User: The target is a bacterial STAS/SEC14 domain-containing protein.

Target sequence: MMQVHLNEKEYIAILKPNGRLSESDFNSARDIIDPFIENHEKLNGIIIYVETFPGWDSFGALISHLKFINAHHKKVSKVAIVTNSIIGEFAQDLGKHFIAAEIKHFEFTDLEKAKKWITSSKK

Starting minibinder: NSPELRSVKRQLLRYVFRFWRLLRQLEAAKAGSSSSANEARIASLYASMYEIQSHIKDLLRQFFELIDDDDDDEDDEEIAAEVLAEFEAQ

Folding the sequences together gives this model.
């Protein structure tokens, strides 16, 4: 289960997992994010905001997650992984090889730092 | 799914399961007491997880090259069942 919050002032989408991720979670996120991208330029950033990464409810959910990344990584300038989970460091390292967007890991308490980083012209 | 895509999906799931198990062990080790033996175990777990991540990286490259607009996920539950059975037999 994942909540999606769209910040229309800063052009940031915040994805908040609060239970194991499903295929429908990524379909819902796409349906919110894609109209915004079509009506504007690129999205400035996506923030993944979760204290501990909950995992996927199925292999199909993992595949849907990968398809979501593939479809969106060139449409976003920056991706912030905001989490206390150790997986955040691995996601940052792995993502640098596949994601055109800049990717950076932040501790869970650093949501405001992540927002400032996304809206900054600096890397 | 093509036979190549099925094989990539199966191998990807195997490495993701291995990675997840090591992540659990790493979390437990980092919550434990600080000692030179525990620090060596933590370093060993990181090394193993980075090795697994390199395999995941190669499989993701193959996955993204093989995937098209086809959303046929019929095989995913079968693949998951096969991989889970392998881990339970060990």
């Amino acid at each position: 289960m994942m909540q999606v919050h769209l910040n229309e002032k800063e052009y940031i989408a915040i994805l908040k997992p609060n239970g194991r991720l499903s295929e429908s979670d990524f379909n819902s996120a796409r349906d919110i994010i894609d109209p915004f991208i079509e009506n504007h330029e690129k999205l400035n950033g996506i923030i993944i905001y979760v204290e501990t990464f909950p995992g996927w409810d199925s292999f199909g959910a993992l595949i849907s997650h990968l398809k979501f990344i593939n479809a969106h990584h060139k449409k976003v300038s920056k991706v912030a992984i905001v989490t206390n989970s150790i997986i955040g460091e691995f996601a940052q390292d792995l993502g640098k090889h596949f994601i055109a967007a800049e990717i950076k890991h932040f501790e869970f308490t650093d949501l405001e730092k992540a927002k400032k980083w996304i809206t900054s012209s600096k890397k | 799914n093509s036979p190549e895509l099925r094989s990539v999906k199966r191998q990807l799931l195997r490495y993701v399961f291995r990675f997840w198990r090591l992540l659990r062990q790493l979390e437990a080790a980092k919550a434990g007491s600080s000692s030179s033996a525990n620090e060596a175990r933590i370093a060993s777990l990181y090394a193993s997880m980075y090795e697994i991540q390199s395999h995941i990286k190669d499989l993701l490259r193959q996955f993204f090259e093989l995937i098209d607009d086809d959303d046929d996920d019929e095989d995913d539950e079968e693949i998951a069942a096969e991989v889970l059975a392998e881990f339970e037999a060990q």

All structures and binding outcomes here are predicted, not measured.

What does the binder mutation pair Leu23Arg+Met49Leu do?

Expert: Leu23 touches target Ile86, and Met49 target Phe90. The result is a large predicted loss. The variant cannot be placed reliably, so its contacts are unknown; arginine's charge may suit this nonpolar patch poorly.

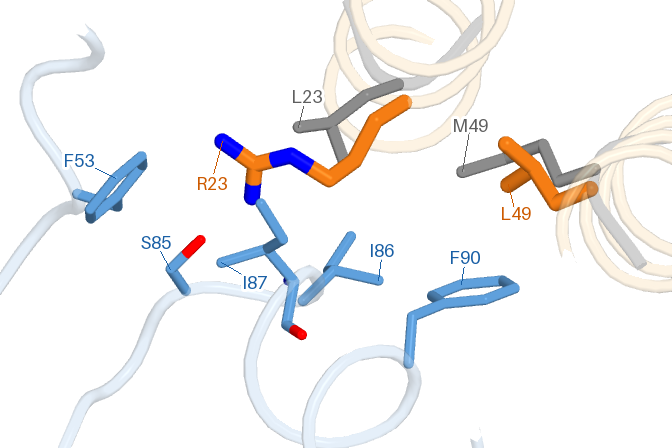
Leu23Arg+Met49Leu overlaid on the starting pose, with old side chains gray, new ones orange, and target residues, including Ile86 and Phe90, blue. Each close-up shows one of several predicted models, with close polar atoms joined by dashes; a bond that most other predictions lack is treated as absent in the text.

User: And Met49Trp+Gln53Trp?

Expert: Both original residues meet target Phe90, and Gln53 also target Leu94. Predicted binding is reduced. Trp49 adds target Ile86 and Trp53 hydrogen-bonds to target Asp93, but neighboring contacts disappear, suggesting crowding.

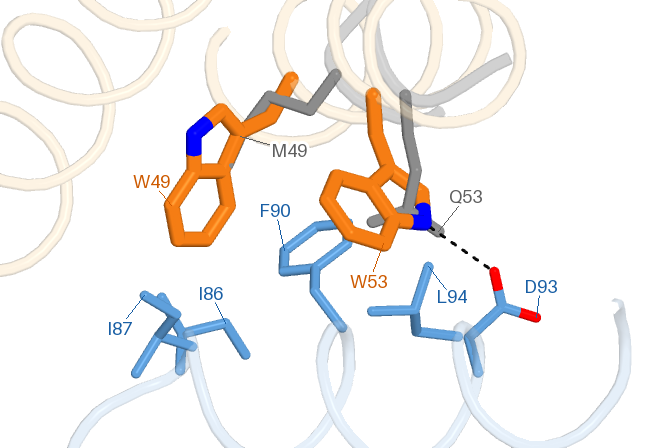
Met49Trp+Gln53Trp near target Phe90 and Asp93.

User: What about Leu13Ala+Trp20Met?

Expert: Leu13 rests on target Phe59, and Trp20 on target Phe53 and Gly55. This is a predicted gain and becomes the template, the design that subsequent mutations build on. Ala13 keeps its partner, while Met20 reaches target Phe53 and Trp56. Flexible methionine may fit these rings better, though neither mutation is tested alone.

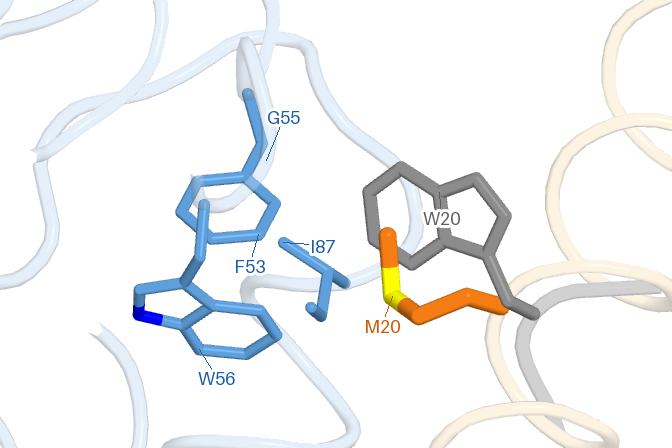
Trp20Met beside target Phe53 and Trp56.

User: Leu12Phe+Met20Pro+Lys57Arg+Asp76Gln?

Expert: Leu12 grazes target Leu66, and Met20 meets target Phe53 and Trp56. Lys57 spans target Leu94, His97 and Phe98; Asp76 lies against target Phe59, Gly60 and Ile63. The modelled interaction gets much weaker. Pro20 loses methionine's contacts and Arg57 loses target Phe98. Proline, lacking a backbone amide hydrogen, may also disrupt the first helix.

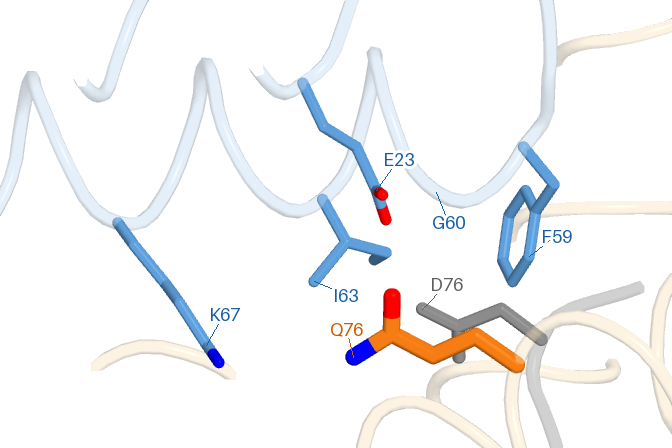
Asp76Gln near target Phe59 and Ile63.

User: How does Phe19Pro+Met20Leu+Arg61Leu+Asp73Gln fare?

Expert: Phe19 touches target Ile87 and Phe90, Met20 its aromatic pair, and Arg61 just reaches target Phe98. Loop residue Asp73 forms a salt bridge with target Lys67. The variant scores below the template. Leu20 keeps methionine's partners, but Pro19 loses target Ile87 and Gln73 trades the bridge for hydrogen bonds. Helix strain or lost charge pairing could be responsible.

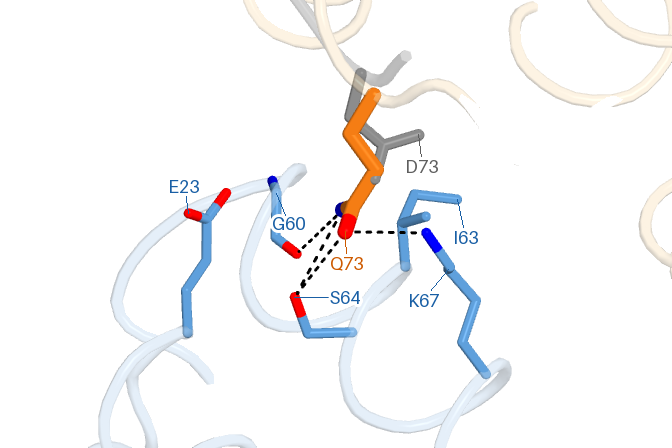
Asp73Gln near target Ser64 and Lys67.

User: Tyr50Ile+Phe64Arg?

Expert: In the second helix, Tyr50 meets target Phe90, and Phe64 target Leu66, Asn70 and Phe98. The pair is computed to be unfavorable. Ile50 keeps its partner; Arg64 makes hydrogen bonds but leaves target Leu66, probably a poor exchange for aromatic packing.

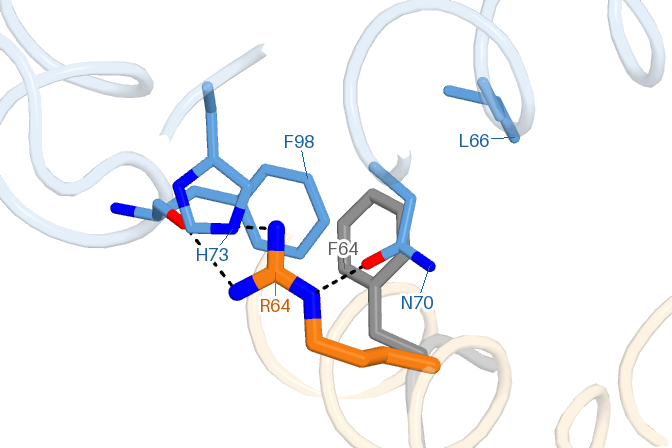
Phe64Arg among target Leu66, Asn70 and Phe98.

User: And Lys9Arg+Leu23Ile+Leu60Phe+Ile79Val?

Expert: Lys9 touches target Phe59 and Ile63; Leu23, target Ile86 and Ile87; Leu60, target Leu66, Leu94 and Phe98; and Ile79, target Phe59. Predicted binding is sharply reduced. Arg9 loses target Ile63, Phe60 loses target Leu94, and the shorter Val79 disengages, suggesting a poorer fit at several sites.

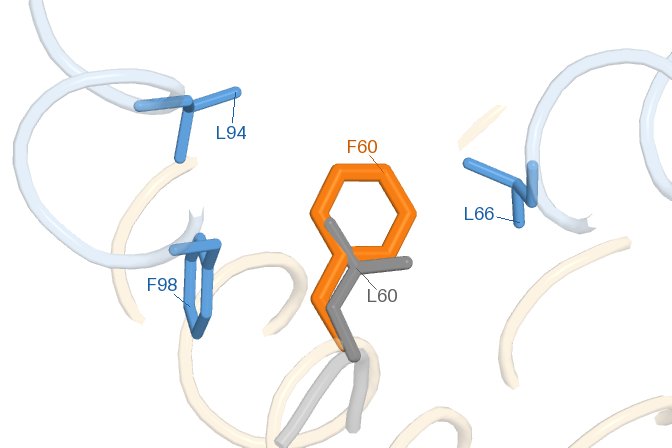
Leu60Phe among target Leu66, Leu94 and Phe98.

User: What about Arg14Tyr+Gln53Ser+Arg61Ala+Glu88Ala?

Expert: Arg14 and Glu88 have no stable target contacts. Gln53 touches target Leu94 and Phe90, hydrogen-bonding to the latter's backbone, and Arg61 grazes target Phe98. Predicted binding is improved, making this the template. Ser53 retains contact with target Phe90, Ala61 settles against target Phe98, and binder Arg24 hydrogen-bonds to the target backbone at Pro54. Smaller side chains may allow closer seating, but no mutation can be singled out.

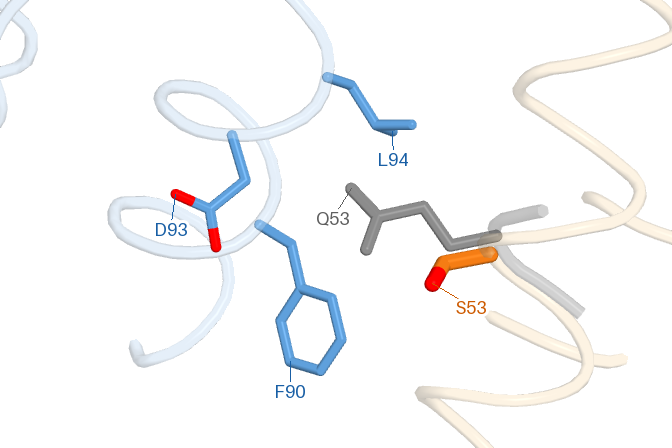
Gln53Ser near target Phe90 and Leu94.

User: Lys9Met+Leu60Met+Ala61Gly+Ile79Val?

Expert: Lys9 and Ile79 share target Phe59, while Leu60 and Ala61 share target Phe98. This round scores far below the template. Both methionines preserve their positions' contacts, but Gly61 nearly loses its partner and Val79 again disengages. Lost packing and glycine's tendency to loosen helices may both contribute.

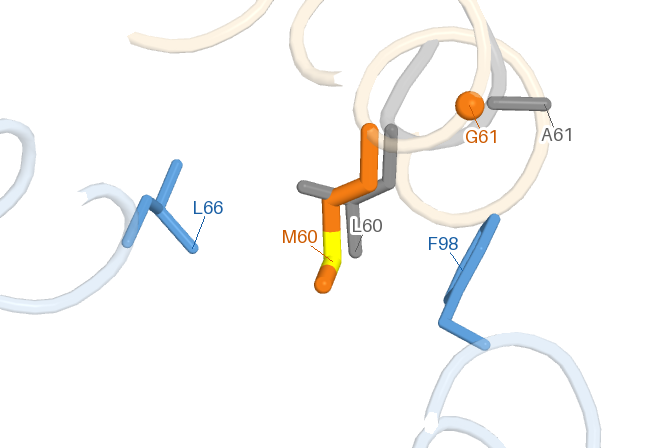
Leu60Met+Ala61Gly beside target Leu66 and Phe98.

User: Glu27Leu+Asp76Gln?

Expert: Glu27 brushes target Ser85; Asp76 meets target Phe59 and Gly60. The modelled interaction gets weaker. Gln76 adds target Ile63, but binder Lys9 loses it, and binder Arg24 loses its hydrogen bonds to the target backbone, possibly outweighing the addition.

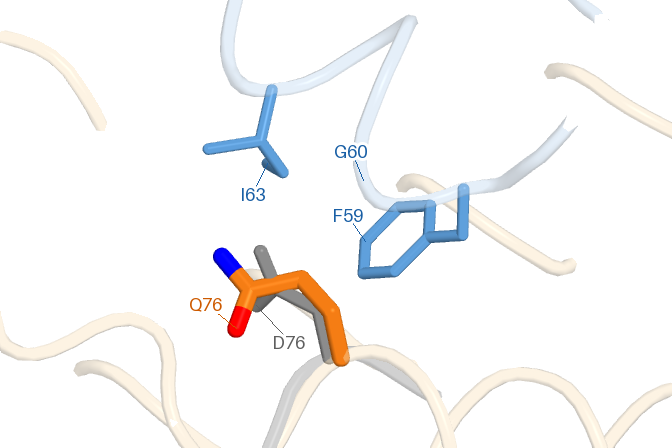
Asp76Gln beside target Phe59, Gly60 and Ile63.

User: What does Ala13Leu+Ile52Thr+Glu65Ala+Asp73Glu do?

Expert: Ala13 touches target Phe59 and Asp73 pairs with target Lys67; the other two lack stable target partners. It brings a predicted loss. Glu73 keeps its charge but loses the bridge and sits near target Glu23, where repulsion is plausible.

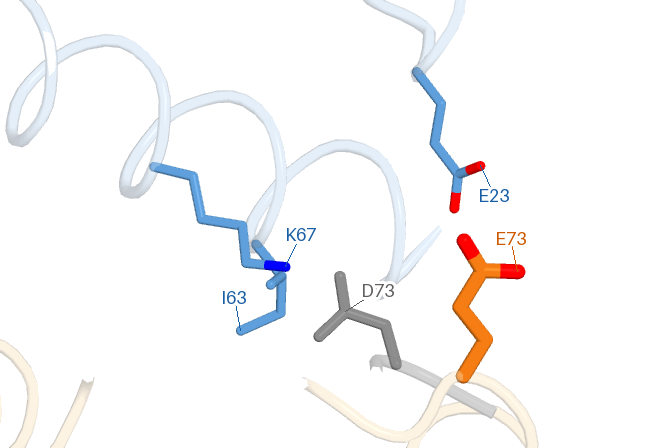
Asp73Glu near target Glu23 and Lys67.

User: Tyr50His+Ile56Leu?

Expert: Tyr50 lies against target Phe90, and Ile56 skims target Leu94. Predicted binding is essentially unchanged, so the template stays. His50 keeps the ring contact, and the marginal contact that Leu56 gives up seems dispensable.

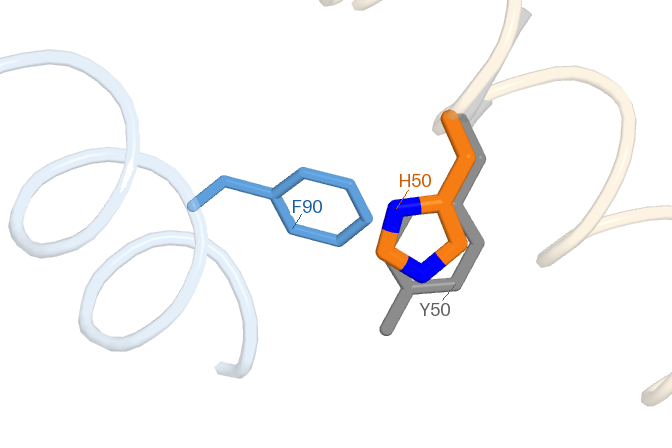
Tyr50His beside target Phe90.

User: And Phe17Leu+Lys57His+Ala61Glu+Ala80Glu?

Expert: Phe17 and Ala80 touch target Phe59; Lys57 and Ala61 share target Phe98. The variant scores about level with the template and is not kept. Leu17 disengages, His57 and Glu61 hold their contacts, and Glu80 hydrogen-bonds to the backbone of target Phe59, perhaps compensating.

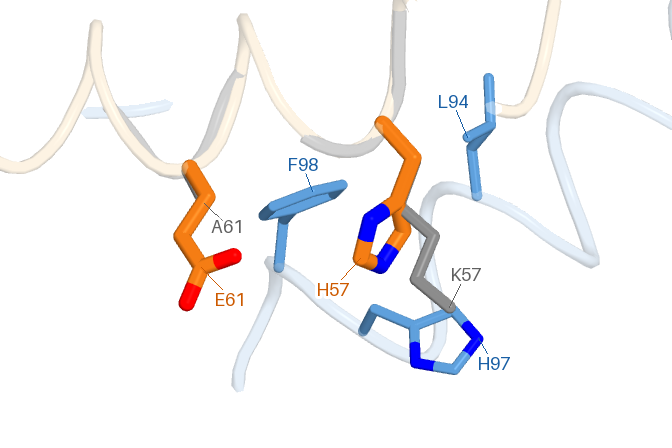
Lys57His+Ala61Glu near target His97 and Phe98.

User: Met20Tyr+Lys30Tyr?

Expert: Met20 contacts target Phe53 and Trp56, while Lys30 grazes target Ile86. The change is computed to be unfavorable. Tyr30 engages its partner more fully, but Tyr20 swaps target Trp56 for Gly55. That echoes the starting tryptophan, suggesting large rings fit less well here.

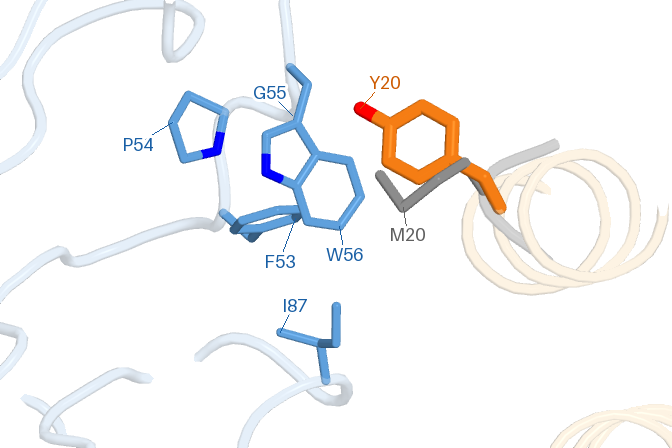
Met20Tyr near target Phe53, Gly55 and Trp56.

User: Asp73Ser+Ala80Tyr?

Expert: Asp73 pairs with target Lys67, and Ala80 meets target Phe59. Predicted binding is reduced. Tyr80 keeps its partner, but Ser73 has none. Binder Asp71 takes over the salt bridge, apparently without making up the difference.

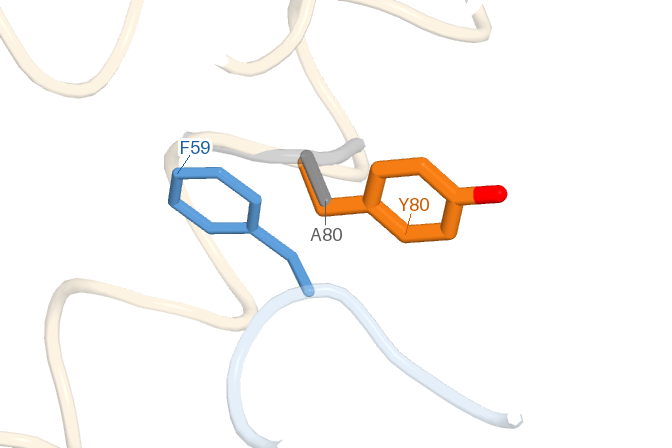
Ala80Tyr beside target Phe59.

User: How about Ala13Pro+Glu65Ala+Asp76Tyr+Glu77Ala?

Expert: Ala13, Asp76 and, faintly, Glu77 touch target Phe59; Glu65 has no lasting target contact. This round is a predicted loss. Pro13 and Tyr76 both add target Ile63, but binder Lys9 loses its packing and binder Asp73 its bridge. Proline's distortion or tyrosine's bulk may displace them.

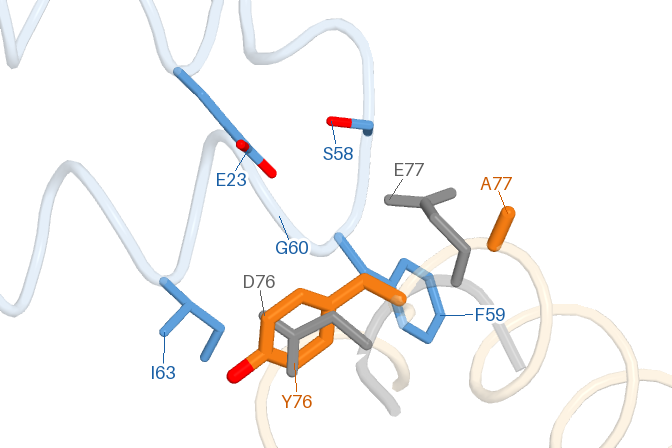
Asp76Tyr+Glu77Ala near target Phe59 and Ile63.

User: Leu12Tyr+Val16Glu?

Expert: Leu12 skims target Phe59 and Leu66, and Val16 sits against target Leu62. The modelled interaction weakens. Tyr12 packs more extensively, but Glu16 puts a charge against that leucine, probably at a cost in lost hydration.

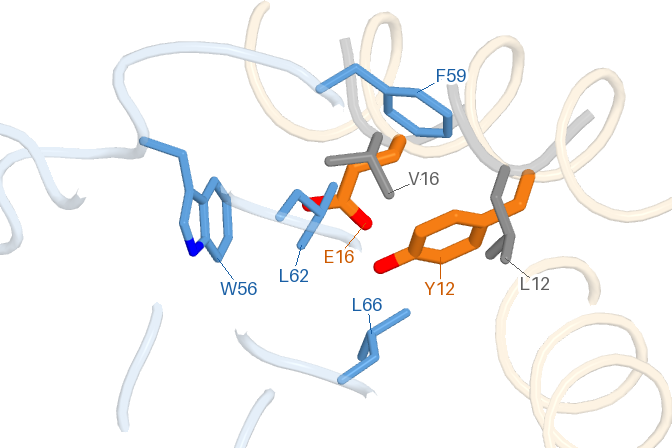
Leu12Tyr+Val16Glu near target Phe59, Leu62 and Leu66.

User: Leu26Ala+Glu27Asp+Tyr46Phe+Ala61Leu?

Expert: Leu26 and Tyr46 touch target Ile86, Glu27 brushes target Ser85, and Ala61 meets target Phe98. Predicted binding is about the same, and the template stands. Asp27 hydrogen-bonds to target Ser85 and the Ile86 backbone, perhaps offsetting lighter packing by Ala26 and Leu61.

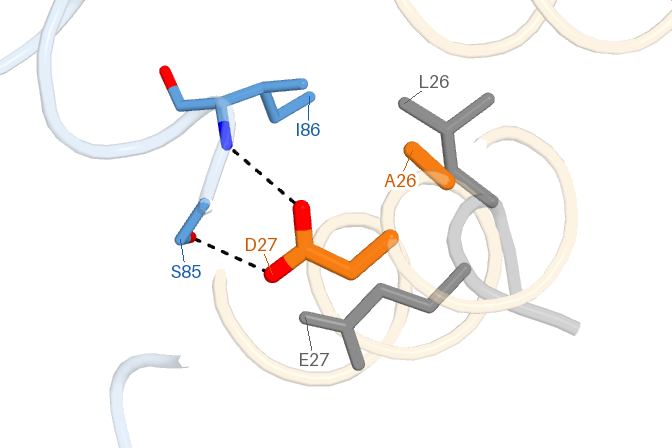
Leu26Ala+Glu27Asp beside target Ser85 and Ile86.

User: Which design is best overall?

Expert: The round eight template, carrying Leu13Ala+Arg14Tyr+Trp20Met+Gln53Ser+Arg61Ala+Glu88Ala. It shows a large predicted gain over the start, with a confidently modelled interface.

Its sequence: NSPELRSVKRQLAYYVFRFMRLLRQLEAAKAGSSSSANEARIASLYASMYEISSHIKDLLAQFFELIDDDDDDEDDEEIAAEVLAEFAAQ

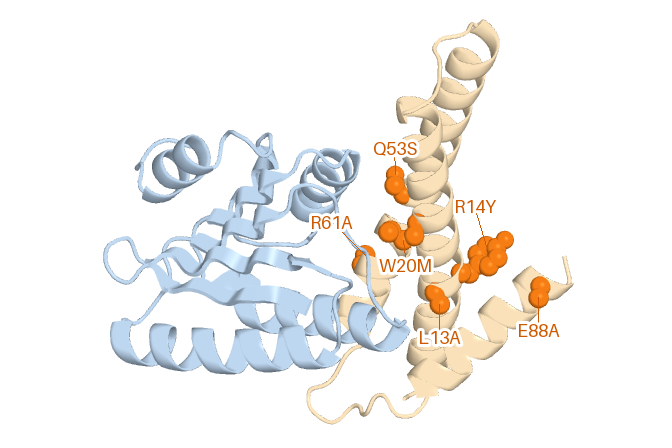
The final complex, with the target pale blue, the binder pale orange and mutated side chains as orange spheres.

User: What does this target want from a binder?

Expert: The predictions favor broad nonpolar packing without excess bulk, though grouped mutations make individual preferences tentative. Binder Ala13 and Ile79 cover target Phe59, Val16 meets target Leu62, and Phe19 and Leu23 meet target Ile87. Binder Met49 and a ring at 50 face target Phe90, while Leu60 and Phe64 cover target Leu66 and Phe98.

They also favor flexible methionine at binder position 20 against target Phe53 and Trp56, a small residue at 53, and aspartate at 73 for target Lys67. Alanine suits 61, although larger residues appear in neutral variants.

Changes to avoid, judging by the predicted losses, are prolines in the first helix, charges at 16, 23 or 64, large rings at 20 or 53, shortening Ile79, and replacing Asp73 or Asp76.